The binder covered a mostly helical patch on a polymerase beta nucleotidyltransferase domain-containing protein from Bacillales. There, one helix presents exposed hydrophobic side chains flanked by lysine and glutamate, with strands and loops alongside.

Target sequence: MKDERREQLLKQLRGIVTDVLDSENVQVYLFGSWARKEEKGSSDIDIAINPGDGEISPKKWLELLEKVEESTIPYNADIVDMKKVNVKLGESIKREGILWKDFKNE

Starting binder, a nanobody (VHH): EVQLVESGGGLVQPGGSLRLSCAASDYTSDDYIFGWYRQAPGKGREFVAAIFGDEFFDYADSVKGRFTISRDNSKNTVYLQMNSLRAEDTAVYYCAAYPSYRHSRLYWGQGTQVTVSS

Numbering runs sequentially along each chain, with no antibody scheme. The structures were modelled, and every binding change is a structure prediction model's assessment of the interface, not a measurement. Each variant was built on and compared with the best so far, the working design.

Changing His103 to Gly in CDR3 left predicted binding about the same. The histidine had rested against the target's Asp78 and hydrogen bonded to it through its own backbone, while glycine only grazed Asp78 and Ile79. That contact seemed dispensable in this setting, but with nothing gained, histidine stayed.

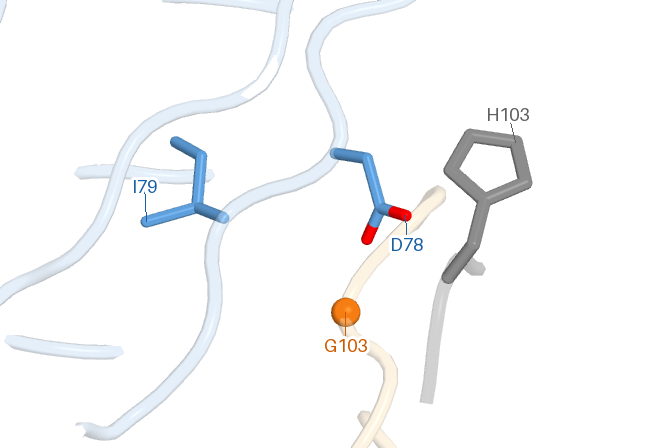
His103 to Gly near target Asp78 and Ile79, with the old binder laid onto the new pose, the old side chain gray, the new residue orange and target residues blue. Only one of the repeated predictions is pictured each time, with dashes for its possible hydrogen bonds; the description keeps to bonds found in a majority of the models.

Leu106 to Met, also in CDR3, was predicted to diminish binding. Leucine had packed against Leu65 and Glu66 on the target helix, and the variant could not be docked with confidence. Methionine is also hydrophobic, so leucine's compact, branched shape may have mattered.

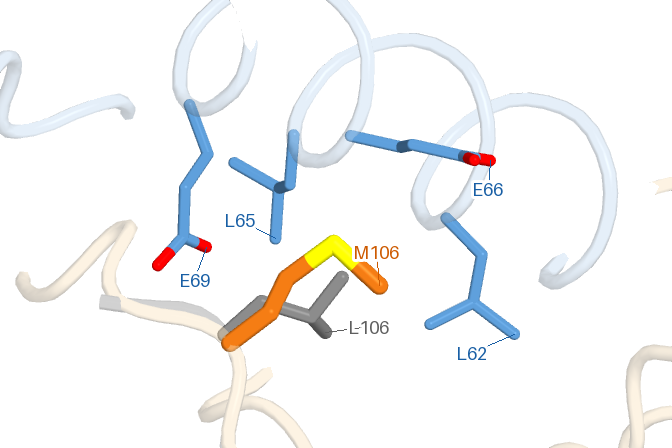
Leu106 to Met beside target Leu62, Leu65, Glu66 and Glu69.

In CDR1, Gly35 to Asn diminished predicted binding. The glycine had just brushed the target's Leu62, and with asparagine no reliable complex emerged. A side chain here probably crowded that leucine or the binder's own neighboring residues.

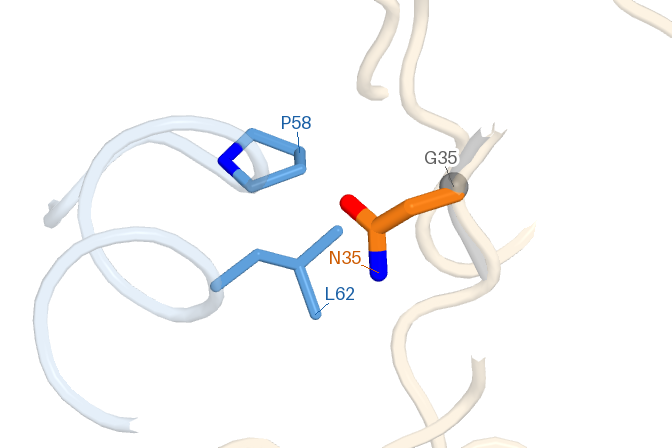
Gly35 to Asn, laid onto the earlier design's pose, with target Pro58 and Leu62.

Gly53 to Ser in CDR2 was predicted to boost binding. Neither residue made consistent contact with the target, so any effect was presumably indirect, perhaps through serine restricting the loop's shape. The binder's Phe56 gained packing against the target's Glu55 and Ser57, and Ser104 reached target Ile79, while Phe52 left target Pro58. This variant became the working design.

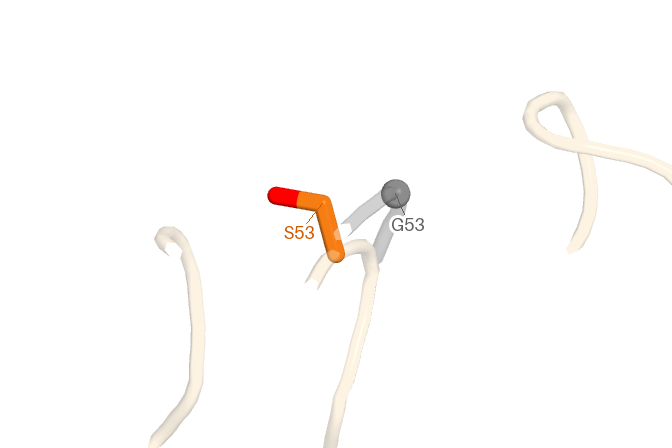
Gly53 to Ser, with no target residue near enough to draw.

With Tyr98 to His in CDR3, predicted binding was diminished. Tyrosine had lain against the target's Trp61 and Leu65 and hydrogen bonded to the backbone of Ile79. Histidine kept that packing and added Leu62, but the hydrogen bond disappeared, as did one from binder Trp108 to target Glu69. A smaller, more polar ring was probably a poorer cover for this hydrophobic patch.

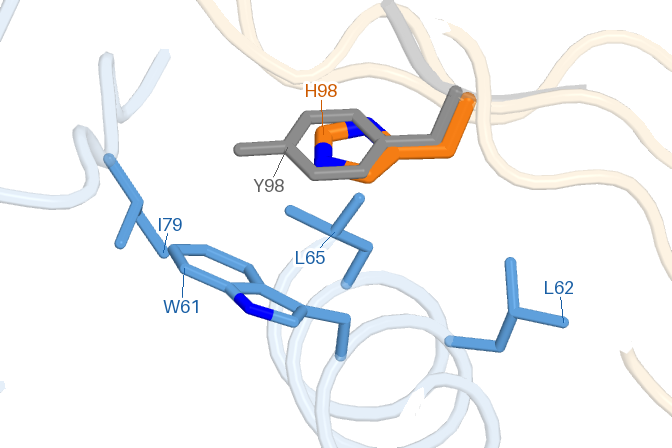
Tyr98 to His among target Trp61, Leu62, Leu65 and Ile79.

Asp58 to Asn in CDR2 was predicted to diminish binding. Both residues packed against the target's Lys59 and hydrogen bonded to its backbone, although the binder's Ser104 lost touch with target Ile79. With the local contacts unchanged, one plausible cause was the missing negative charge beside the lysine.

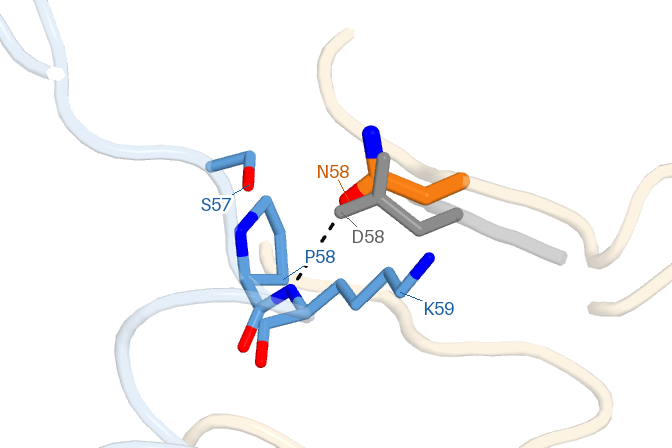
Asp58 to Asn next to target Ser57, Pro58 and Lys59.

At the same position, Asp58 to Tyr greatly diminished predicted binding. The aspartate's hold on target Lys59 gave way to a complex too uncertain to interpret. Tyrosine removed the charge and put a bulky ring where a short hydrogen bond acceptor had fitted, and both changes may have contributed.

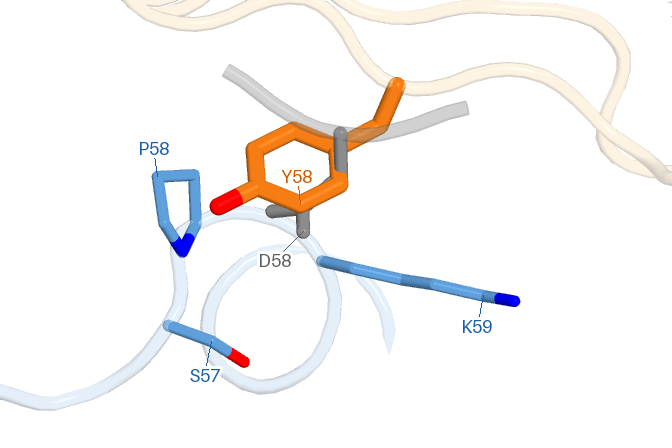
Asp58 to Tyr with target Ser57, Pro58 and Lys59.

Asp31 to Leu in CDR1 made no appreciable difference to predicted binding. Aspartate had only skimmed the target's Lys84, and leucine found no lasting partner. Elsewhere, binder Tyr32 picked up target Asp81 and Lys84, and Phe52 met target Ser57. In exchange, Ile33 left target Pro58, Phe56 left target Ser57, and Asp58 lost its hydrogen bond. These shifts apparently cancelled out, and the mutation was not kept.

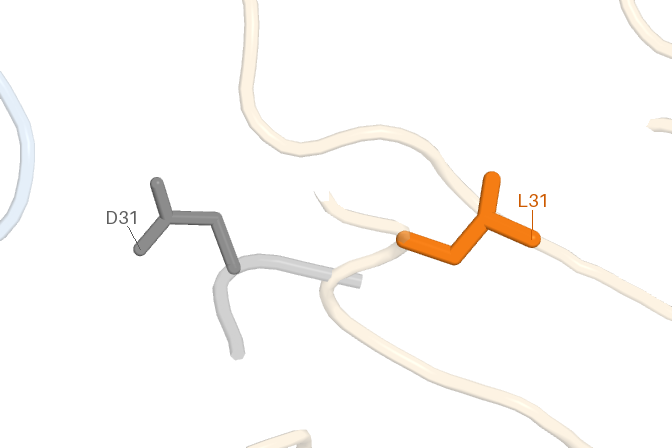
Asp31 to Leu, with the old binder laid onto the new pose and no target residue within drawing range.

The CDR2 mutation Phe56 to Tyr was predicted to diminish binding. Phenylalanine had spread across the target's Glu55, Ile56, Ser57 and Pro58, whereas tyrosine retained only Glu55 and Pro58. A salt bridge from binder Arg45 to target Glu66 also went, along with Ser104's contact with target Ile79. The added hydroxyl may have kept the ring from lying snugly along this stretch.

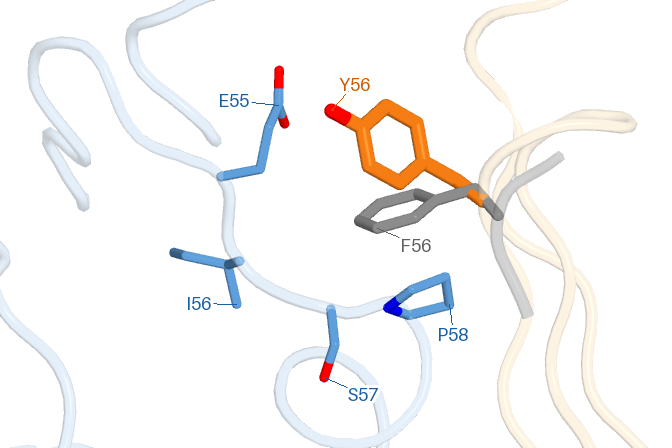
Phe56 to Tyr alongside target Glu55, Ile56, Ser57 and Pro58.

Ile33 to Arg in CDR1, combined with Tyr98 to Arg, was predicted to diminish binding sharply. The original pair had covered the target's Pro58, Trp61, Leu62 and Leu65, and the variant had no dependable placement. Burying two positive charges against such nonpolar residues would likely be costly, though the effects of the two mutations could not be separated.

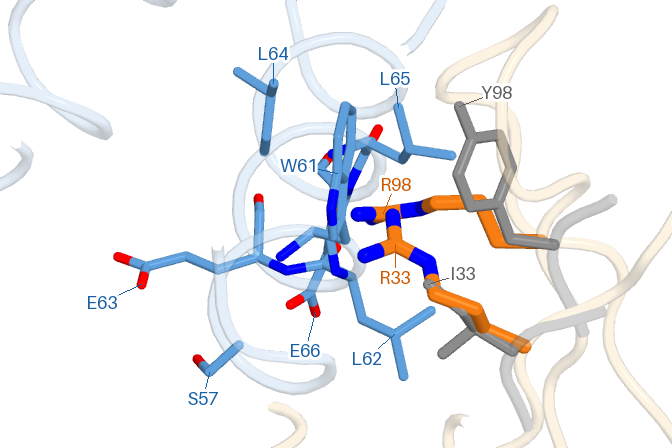
Ile33 to Arg and Tyr98 to Arg, laid onto the earlier design's pose, with target residues including Trp61, Leu62 and Leu65.

Pairing Tyr98 to Trp with Ser100 to Pro in CDR3 boosted predicted binding. Tryptophan kept the packing on target Trp61 and Leu65 without the hydrogen bond to Ile79, and proline packed against target Lys84 where serine had hydrogen bonded. The binder's Arg102 also gained a salt bridge to target Asp46 and packing on Val80. A broader ring, a stiffer loop or both could explain the gain, since neither mutation was tried alone. Both were carried forward.

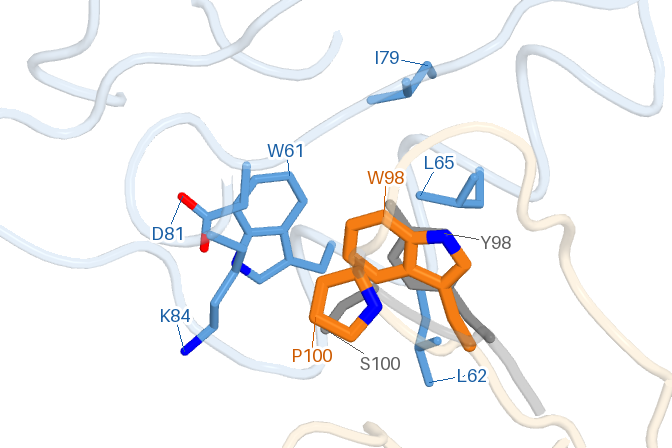
Tyr98 to Trp and Ser100 to Pro, with target residues including Trp61, Leu65, Ile79 and Lys84.

Tyr101 to Ile, in the same loop, was predicted to boost binding. Tyrosine had leaned on the target's Lys84, while isoleucine made only glancing contact with Asp78, and the binder's Pro100 also left Lys84. However, binder His103 gained a hydrogen bond to target Asp44 and packing against Asp78. The benefit therefore seemed to come from CDR3 settling toward the acidic residues. Isoleucine joined the working design.

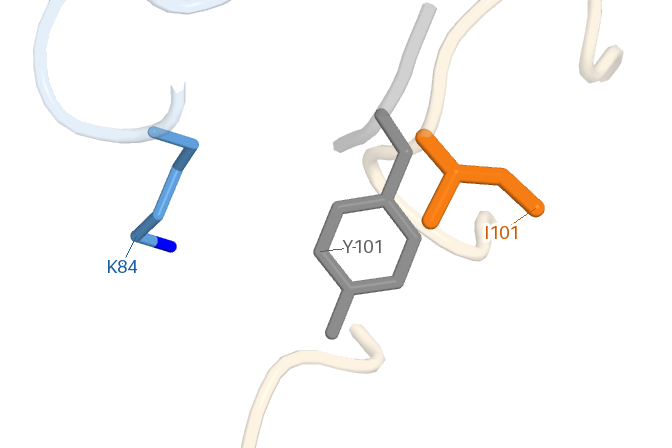
Tyr101 to Ile with target Lys84.

Back in CDR2, Phe56 to Asp strongly diminished predicted binding. The ring had covered the target from Glu55 through Pro58, and without it the model found no convincing arrangement. Aspartate offers little packing surface and may also have been repelled by Glu55.

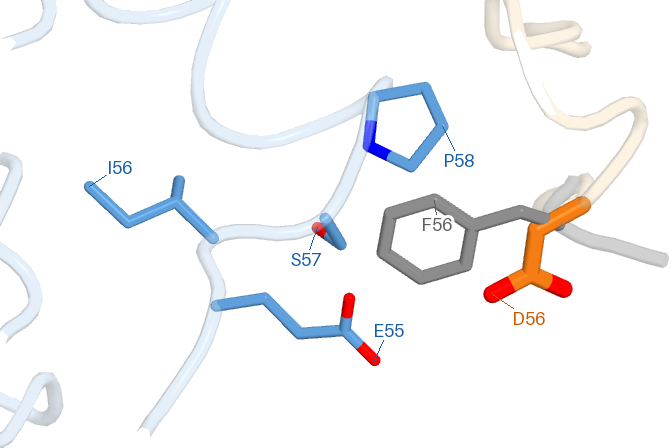
Phe56 to Asp, laid onto the earlier design's pose, with target Glu55, Ile56, Ser57 and Pro58.

For Asp58 to Gly, the prediction was greatly diminished binding. Glycine lost the hydrogen bond and packing with target Lys59 and scarcely reached Pro58. Farther away, binder Leu106 came off target Leu65, and Trp108 lost its bond to target Glu69. Taken with the asparagine and tyrosine results, this suggested that a short, charged side chain here helped seat the whole binder.

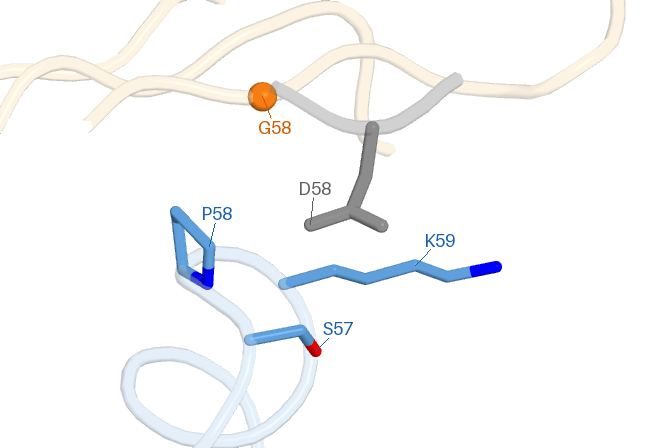
Asp58 to Gly near target Ser57, Pro58 and Lys59.

Leu106 to Thr was predicted to diminish binding substantially. Leucine's packing on target Leu65 and Glu66 was replaced by a complex with no trustworthy geometry. Threonine is shorter and more polar, and its result, like methionine's, pointed to a need for both hydrophobicity and a particular shape.

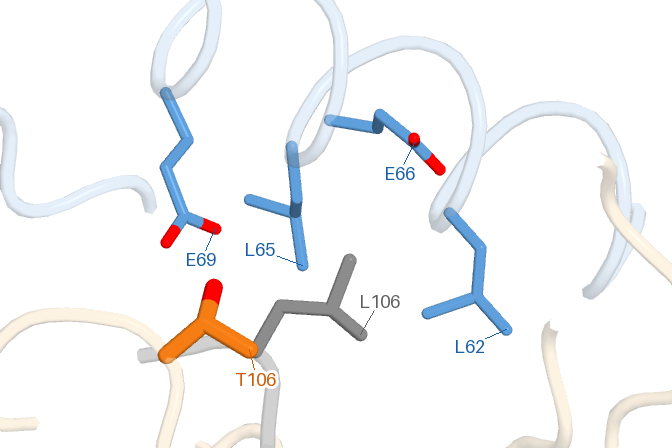
Leu106 to Thr facing target Leu62, Leu65, Glu66 and Glu69.

Gly35 to Ile diminished predicted binding by a wide margin. Glycine had sat at the edge of contact with target Leu62, and the isoleucine variant could not be placed reliably. Since polar and hydrophobic replacements both fared worse, lack of room was the simplest explanation.

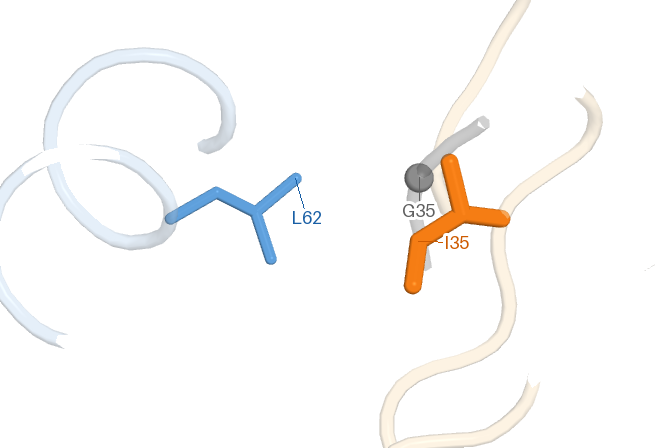
Gly35 to Ile with target Leu62.

The best design overall carried Gly53 to Ser, Tyr98 to Trp, Ser100 to Pro and Tyr101 to Ile. It was predicted to bind far better than the starting nanobody, with a confidently modelled interface.

Final sequence: EVQLVESGGGLVQPGGSLRLSCAASDYTSDDYIFGWYRQAPGKGREFVAAIFSDEFFDYADSVKGRFTISRDNSKNTVYLQMNSLRAEDTAVYYCAAWPPIRHSRLYWGQGTQVTVSS

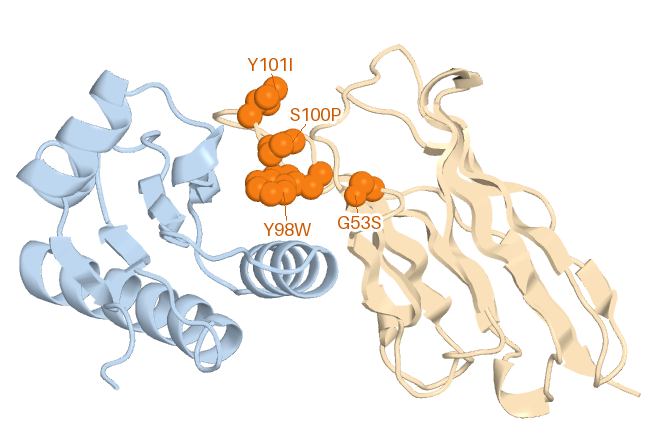
The whole final complex, with the target pale blue, the binder pale orange and side chains that differ from the start as orange spheres.

For this target, the predictions favored a hydrophobic center, with the binder's Ile33, a large aromatic at 98 and Leu106 covering the target's Pro58, Trp61, Leu62 and Leu65, and Gly35 leaving room. On one flank, they favored binder Phe56 along the target's Glu55 to Pro58 stretch and binder Asp58 against target Lys59.

Complementary polar contacts surrounded that center in the final model, though their individual contributions were mostly untested. The binder's Arg45 met target Glu66 and Glu70, Trp108 met target Glu69, and Asp31 met target Lys84. Binder Arg102 and His103 engaged the target's acidic cluster of Asp44, Asp46 and Asp78.

The predicted gains came with changes to loop residues that may have positioned other contacts, namely Ser53, Ile101, and Pro100 together with Trp98. The predictions argued against adding a side chain at binder position 35, removing the charge at 58, placing arginines at both 33 and 98, or making even conservative swaps at 56 and 106.